# Substitutions in a nanobody modelled against a Marinomonas MGMT family protein

Target, an MGMT family protein from Marinomonas (possibly a single domain of it): MTNQAIDNFKSQVFLILNNVPRGECIAYGELAALAGFPNHARQVGAMMKNLPKDTNLPWHRVVNARKRISFPENTEGYLRQKEKLEQEGWVIIGTKLAMKTD

Starting binder, a nanobody: EVQLVESGGGQVETGGSLRLSCQASGSISNYFLMAWFRQRPGKEREFVATIFSNSDVTTYGSSVKGRFTISRDNAKSTVYLQMNSLKPEDTAVYYCYARRSLRDSWGQGTQVTVSS

Computed backbone of the complex, before any changes:
Amino acid sequence: MTNQAIDNFKSQVFLILNNVPRGECIAYGELAALAGFPNHARQVGAMMKNLPKDTNLPWHRVVNARKRISFPENTEGYLRQKEKLEQEGWVIIGTKLAMKTD
Amino acid sequence: EVQLVESGGGQVETGGSLRLSCQASGSISNYFLMAWFRQRPGKEREFVATIFSNSDVTTYGSSVKGRFTISRDNAKSTVYLQMNSLKPEDTAVYYCYARRSLRDSWGQGTQVTVSS
């Protein structure tokens, strides 16, 4: 992947993510595929990890392919993501997004 | 789960145009994302174009940008792909895709063949 392709990939990932609405979620692999580079879920994960703490991007709406929060339970990242998802109507059981209440 | 049926595929000469349609069995306004993918012979399925239901933002794969246009008509529950300036490398089965929450749906595909 060239430097130009990496920049294009990142721009597309952020564009798509910014358009995932409240109460929806998307998997790392889906986001990568829609940004034009299937099989790049780990690179999407790295992009989420490198976001500023005060970002307005809805990183909390990105989950793994098993519909789970990727942060280990009870870490700061897990608690932040769980809280944001619950505010959007998700029921979280352990790390699993189980159902929506609204 | 929505059912998606693609139509409009066929044979066309290089430089020609086709318009694909994707008819949904229910309202598409409930799906935050609709998209087209394609699978070229011997290749993996690849992204072509995306349209978001609430913002009308569109995105395109680099190989089709400027030649293809995705659009939708919510009243008809239909998503379109206008394909212009077609090339032989656009030959593929084209699939409609819809995404909502934890659910996705794929159409069965429509063949597009671009001859020289």

The site spans helical target residues (L15, I16, N19, E30, L34), the loop from V20 to C25, and K67 and W90. The binder's CDR1 meets target V20, P21, E24 and L34, its CDR2 lies along L15, I16 and N19, and its CDR3 reaches E24, C25, E30, K67 and W90. Binder framework residues F37 and F47 also touch target L34.

All structures and binding outcomes here are computed, not measured. Numbering is sequential along each chain rather than by an antibody scheme. Each design modifies the running best, initially the starting binder, and is compared with it.

## L102->D

L102->D registers as probably neutral for predicted affinity and is not kept. The CDR3 leucine packs against target C25, K67 and W90, whereas aspartate only grazes K67. Either this packing contributes little, or a negative charge near the lysine offsets its loss.

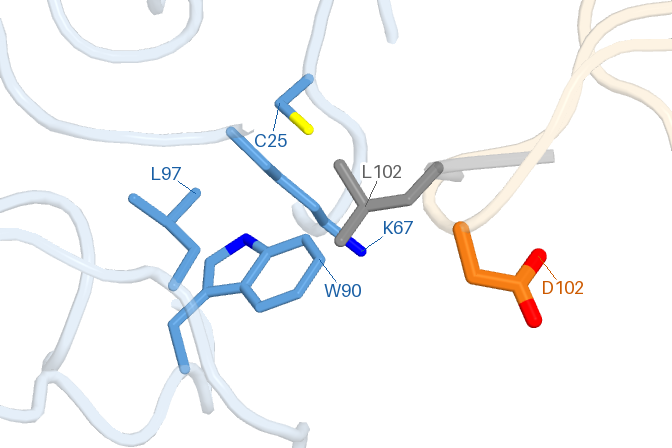
L102->D beside target C25, K67, W90 and L97, with the old side chain gray, the new one orange and target residues blue. The close-ups each come from a single predicted structure, whose polar contacts are dashed; the text goes by what most predictions agree on, which may be fewer bonds.

## F32->L, S55->F and Y97->N

There is reason to expect that F32->L, S55->F and Y97->N together weaken binding, and they are dropped. In the running best, F32 in CDR1 covers target V20, P21 and E24, S55 in CDR2 hydrogen-bonds to target N19, and Y97 in CDR3 hydrogen-bonds to target E30. The variant cannot be placed reliably, and no single substitution can be blamed.

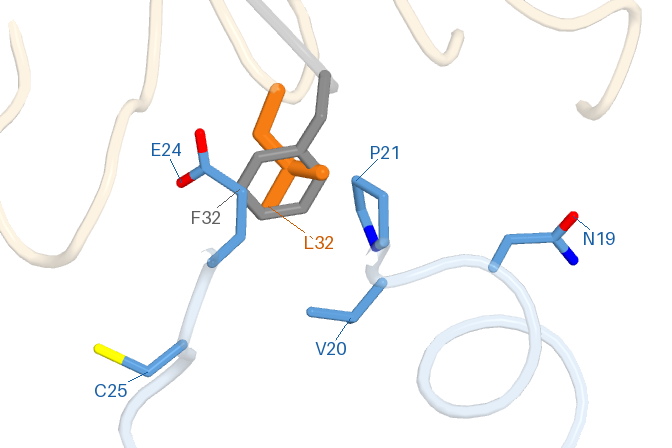
F32->L with target N19, V20, P21, E24 and C25.

## L33->F, R99->G and S101->G

L33->F, R99->G and S101->G make predicted binding far weaker and are discarded. L33 in CDR1 originally rests on target L34. In CDR3, R99 forms a salt bridge with target E30 and a hydrogen bond to the C25 backbone, while S101 hydrogen-bonds to E24 and touches W90. The variant's pose is uncertain. The glycines remove side-chain contacts and may loosen the loop, but their effect cannot be separated from that of the bulkier residue at 33.

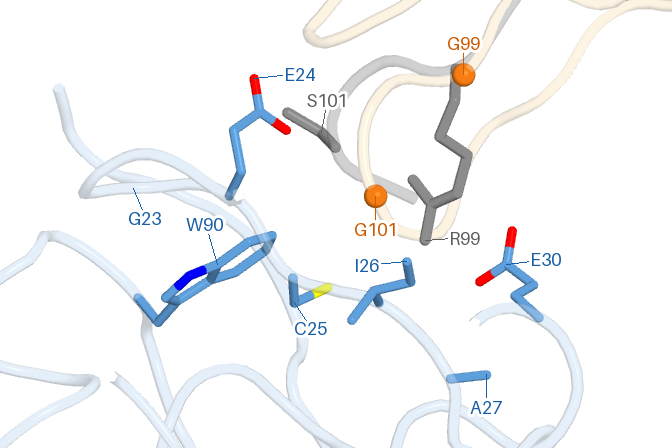
S101->G and R99->G near target E24, C25, E30 and W90, with the variant laid onto the earlier design's pose.

## F52->L

When modelled, F52->L hurts binding, so phenylalanine stays. This CDR2 ring spans target I16 and N19. Leucine keeps only the N19 contact, and binder V57 also loses its packing on N19. The smaller side chain apparently cannot cover enough of this helix.

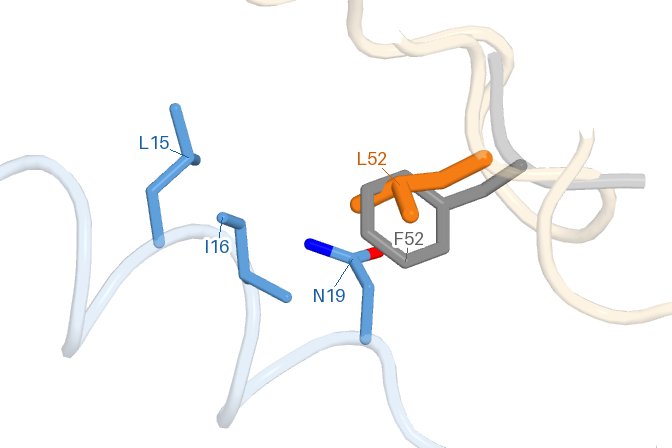
F52->L against target L15, I16 and N19.

## L33->E

The sequence containing L33->E is predicted to bind far more loosely and is set aside. The leucine makes a hydrophobic contact with target L34, and with glutamate no dependable pose emerges. A carboxylate is probably a poor fit against a nonpolar side chain, especially with the acidic target E30 nearby.

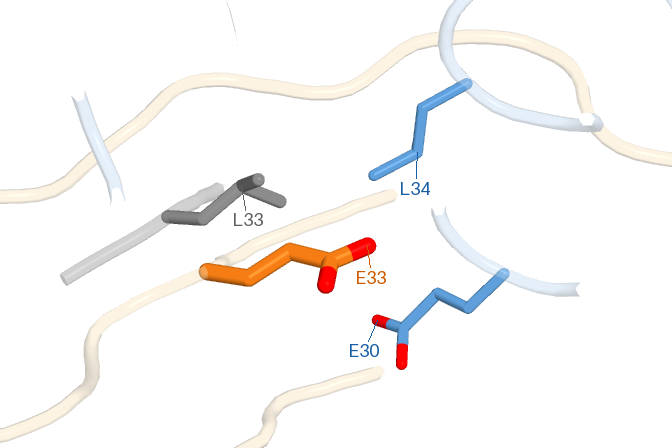
L33->E near target E30 and L34.

## A35->M, S55->G and L102->F

With A35->M, S55->G and L102->F, predicted binding stays about level with the running best, which is retained. At 35 in CDR1, methionine packs against target L34, which alanine only brushes. Glycine gives up the hydrogen bond to target N19, while F102 adds target V63 and L97 to the leucine's partners.

Elsewhere, binder S101 replaces R99 in bonding to the target C25 backbone, F47 leaves target L34, and Y97 loses its bond to target E30. Gains and losses may cancel.

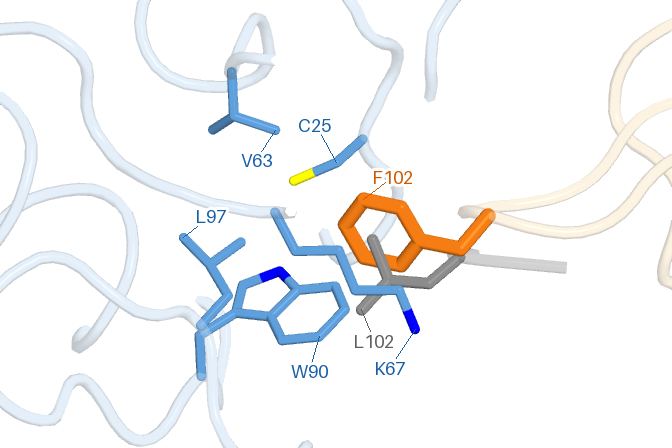
L102->F among target C25, V63, K67, W90 and L97.

## L33->Q, R100->S and L102->K

L33->Q, R100->S and L102->K signal a loss of predicted affinity and are not adopted. Glutamine still lies against target L34, and CDR3 position 100 only skims target E24 with either side chain. K102 makes no lasting contact, and binder V57 slips off target N19. A polar group against target L34 or a positive charge near target K67 could each be costly.

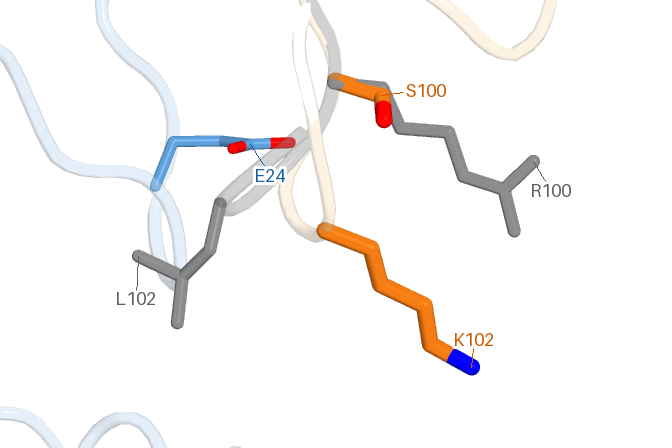
L102->K and R100->S with target E24, the old binder laid onto the new pose.

## L102->M

There is reason to expect that L102->M leaves binding about the same, and leucine remains. Methionine keeps target C25 and K67, leaves W90, and reaches I26, A27, V63 and A65. As with aspartate, the contacts change while the outcome does not, which suggests a tolerant position.

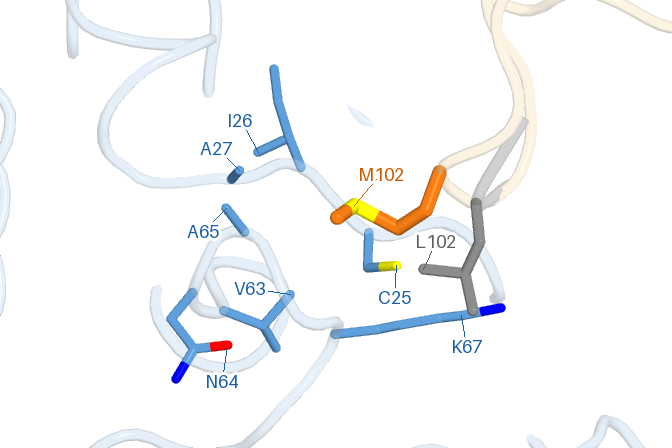
L102->M beside target C25, I26, A27, V63, A65 and K67.

## S55->D

S55->D makes little difference to predicted binding and is not carried forward. The serine's hydrogen bond to target N19 disappears, and aspartate finds no stable partner. That bond appears dispensable, consistent with the level result of the design containing S55->G.

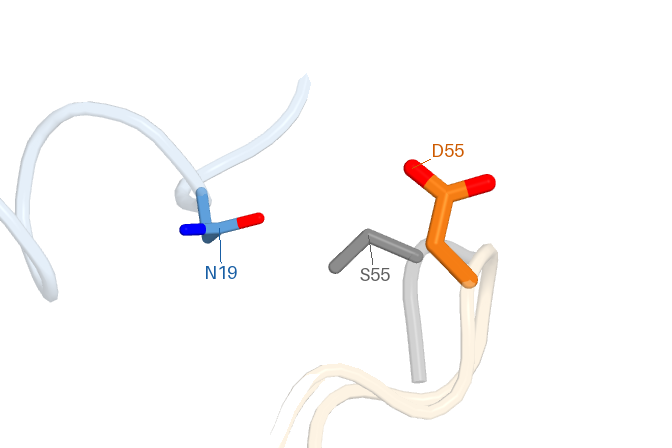
S55->D next to target N19.

## F32->G

In the model, F32->G hurts binding severely and is rejected. Glycine removes the ring that lies across target V20, P21 and E24, and the binder no longer settles into a clear position. This isolated substitution suggests that the ring anchors CDR1 on the target loop.

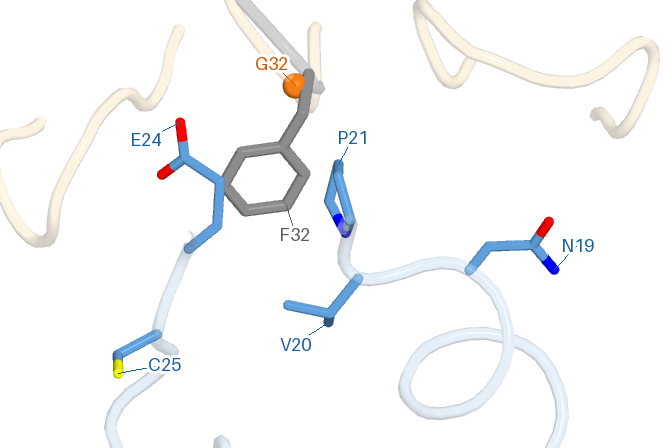
F32->G at target N19, V20, P21, E24 and C25.

## Y31->P

The sequence containing Y31->P is predicted to bind more tightly and becomes the running best. Neither residue at this CDR1 position touches the target consistently, so contacts do not explain the gain. Proline restricts the backbone and might steady the neighbouring F32.

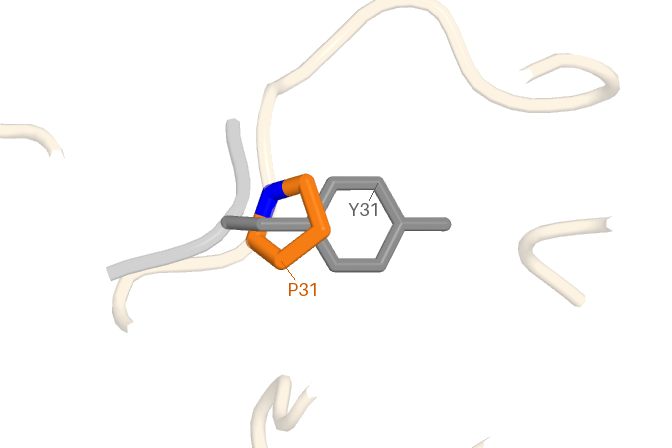
Y31->P, with no target residue close enough to be drawn.

## F32->V, A35->W and R99->N

With F32->V, A35->W and R99->N, predicted binding deteriorates sharply, and the running best stands. Valine shrinks the side chain covering target V20, P21 and E24, tryptophan adds bulk beside target L34, and asparagine cannot form the salt bridge with target E30. No trustworthy pose results. The loss fits the earlier results at binder position 32, though any of the substitutions could contribute.

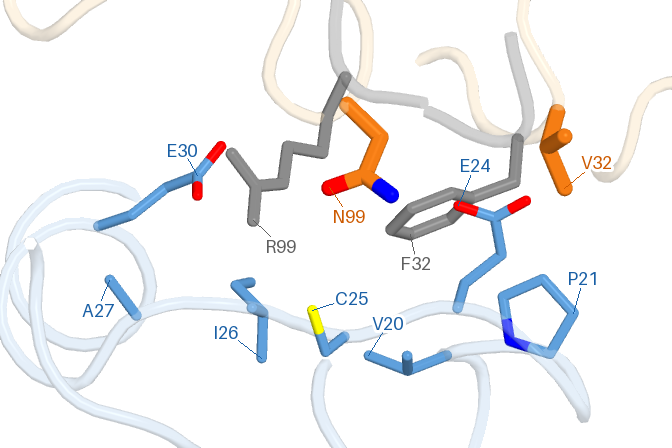
R99->N and F32->V near target V20, P21, E24, C25, I26 and E30.

## F32->R, N54->M and L102->H

F32->R, N54->M and L102->H point to a large loss of predicted affinity and are abandoned. In the running best, N54 in CDR2 just reaches target P21, while L102 packs against target K67, W90 and L97 and makes a backbone hydrogen bond to K67. The variant's placement is unresolved. Putting a charge where F32 covers target V20 and P21 is a plausible cause, but is not tested alone.

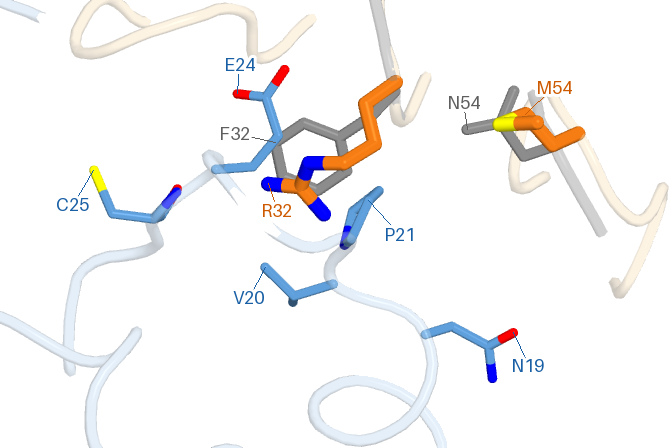
F32->R and N54->M near target N19, V20, P21 and E24, with the variant laid onto the earlier design's pose.

## F52->N

There is reason to expect that F52->N makes binding much weaker, and it is not kept. With a small polar amide replacing the ring on target I16 and N19, the model finds no convincing arrangement. Together with the milder loss for leucine, this suggests that both size and hydrophobicity matter here.

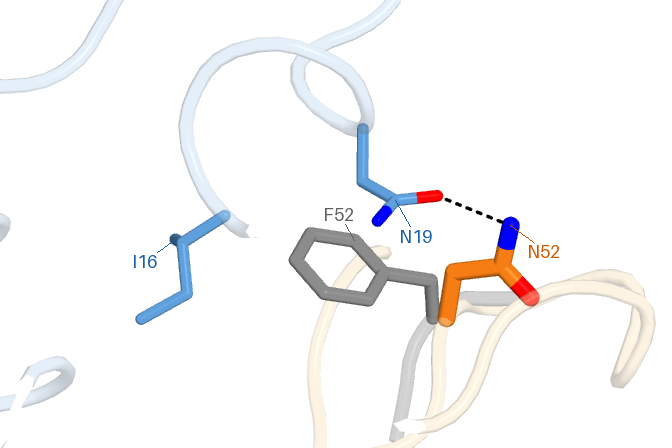
F52->N beside target I16 and N19.

## S101->L

S101->L makes predicted binding stronger and joins Y31->P in the running best. In the preceding running best, the serine contributes only a backbone hydrogen bond to target E24. Leucine preserves it and adds packing against target E24, W90 and K100. The gain probably comes from covering the tryptophan ring and the aliphatic stems of the charged residues.

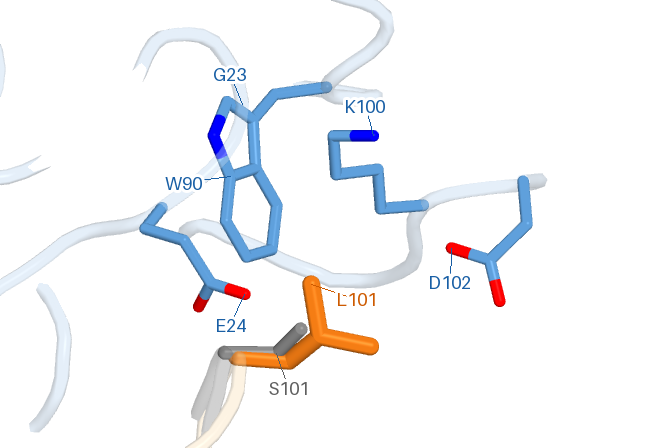
S101->L among target G23, E24, W90, K100 and D102.

## S53->T, N54->R and R99->L

When modelled together, S53->T, N54->R and R99->L help binding, and all are carried forward. CDR2 position 53 makes no persistent target contact before or after, while R54 packs against target P21, which asparagine only grazes. L99 keeps the arginine's packing on target I26 and E30 but gives up the E30 salt bridge and the bond to the C25 backbone.

Binder L102 gains contacts with target C25, I26 and V63, while F37 loses target A33. The salt bridge is apparently not essential, and closer CDR3 packing may compensate, but no substitution can be credited individually.

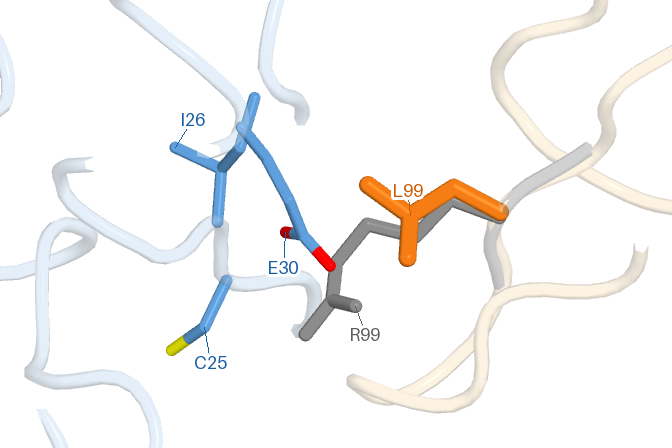
R99->L against target C25, I26 and E30.

## The best design

The best design overall carries Y31->P, S53->T, N54->R, R99->L and S101->L. It is predicted to bind far better than the starting binder, and its interface is modelled with confidence.

Final sequence: EVQLVESGGGQVETGGSLRLSCQASGSISNPFLMAWFRQRPGKEREFVATIFTRSDVTTYGSSVKGRFTISRDNAKSTVYLQMNSLKPEDTAVYYCYALRLLRDSWGQGTQVTVSS

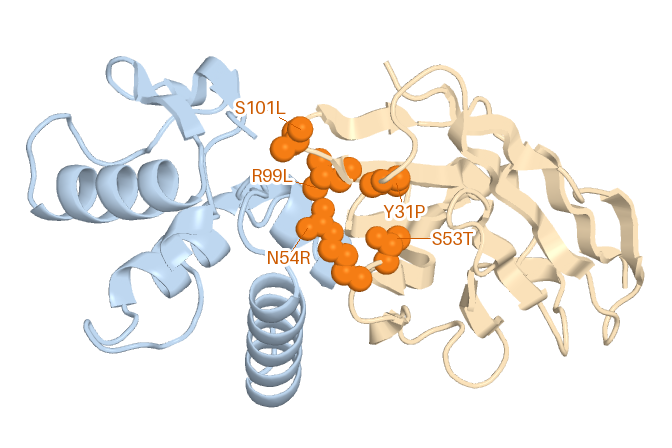
The whole final complex, with the target pale blue, the binder pale orange and side chains that differ from the start as orange spheres.

## What this target wants from a binder

The predictions favor mostly hydrophobic coverage, carried by binder F32 on target V20, P21 and E24, F52 on target I16 and N19, and L33 on target L34. Large aromatic side chains suit binder positions 32 and 52, and leucine suits 33. Every design that alters one of these fares worse.

In CDR3, they favor leucine at 101, packing against target W90 and K100 while its backbone bonds to E24. Proline at binder position 31 also helps, without direct contact. L99 on target I26 and E30, R54 on target P21, and T53 are supported only as a group. The hydrogen bond from binder S55 appears optional, and position 102 accepts aspartate or methionine without gain.

The predictions argue against small or polar residues at binder positions 32 and 52, and against a negative charge at 33. Glycines in CDR3 and lysine at 102 also warrant caution, although they appear only in combinations.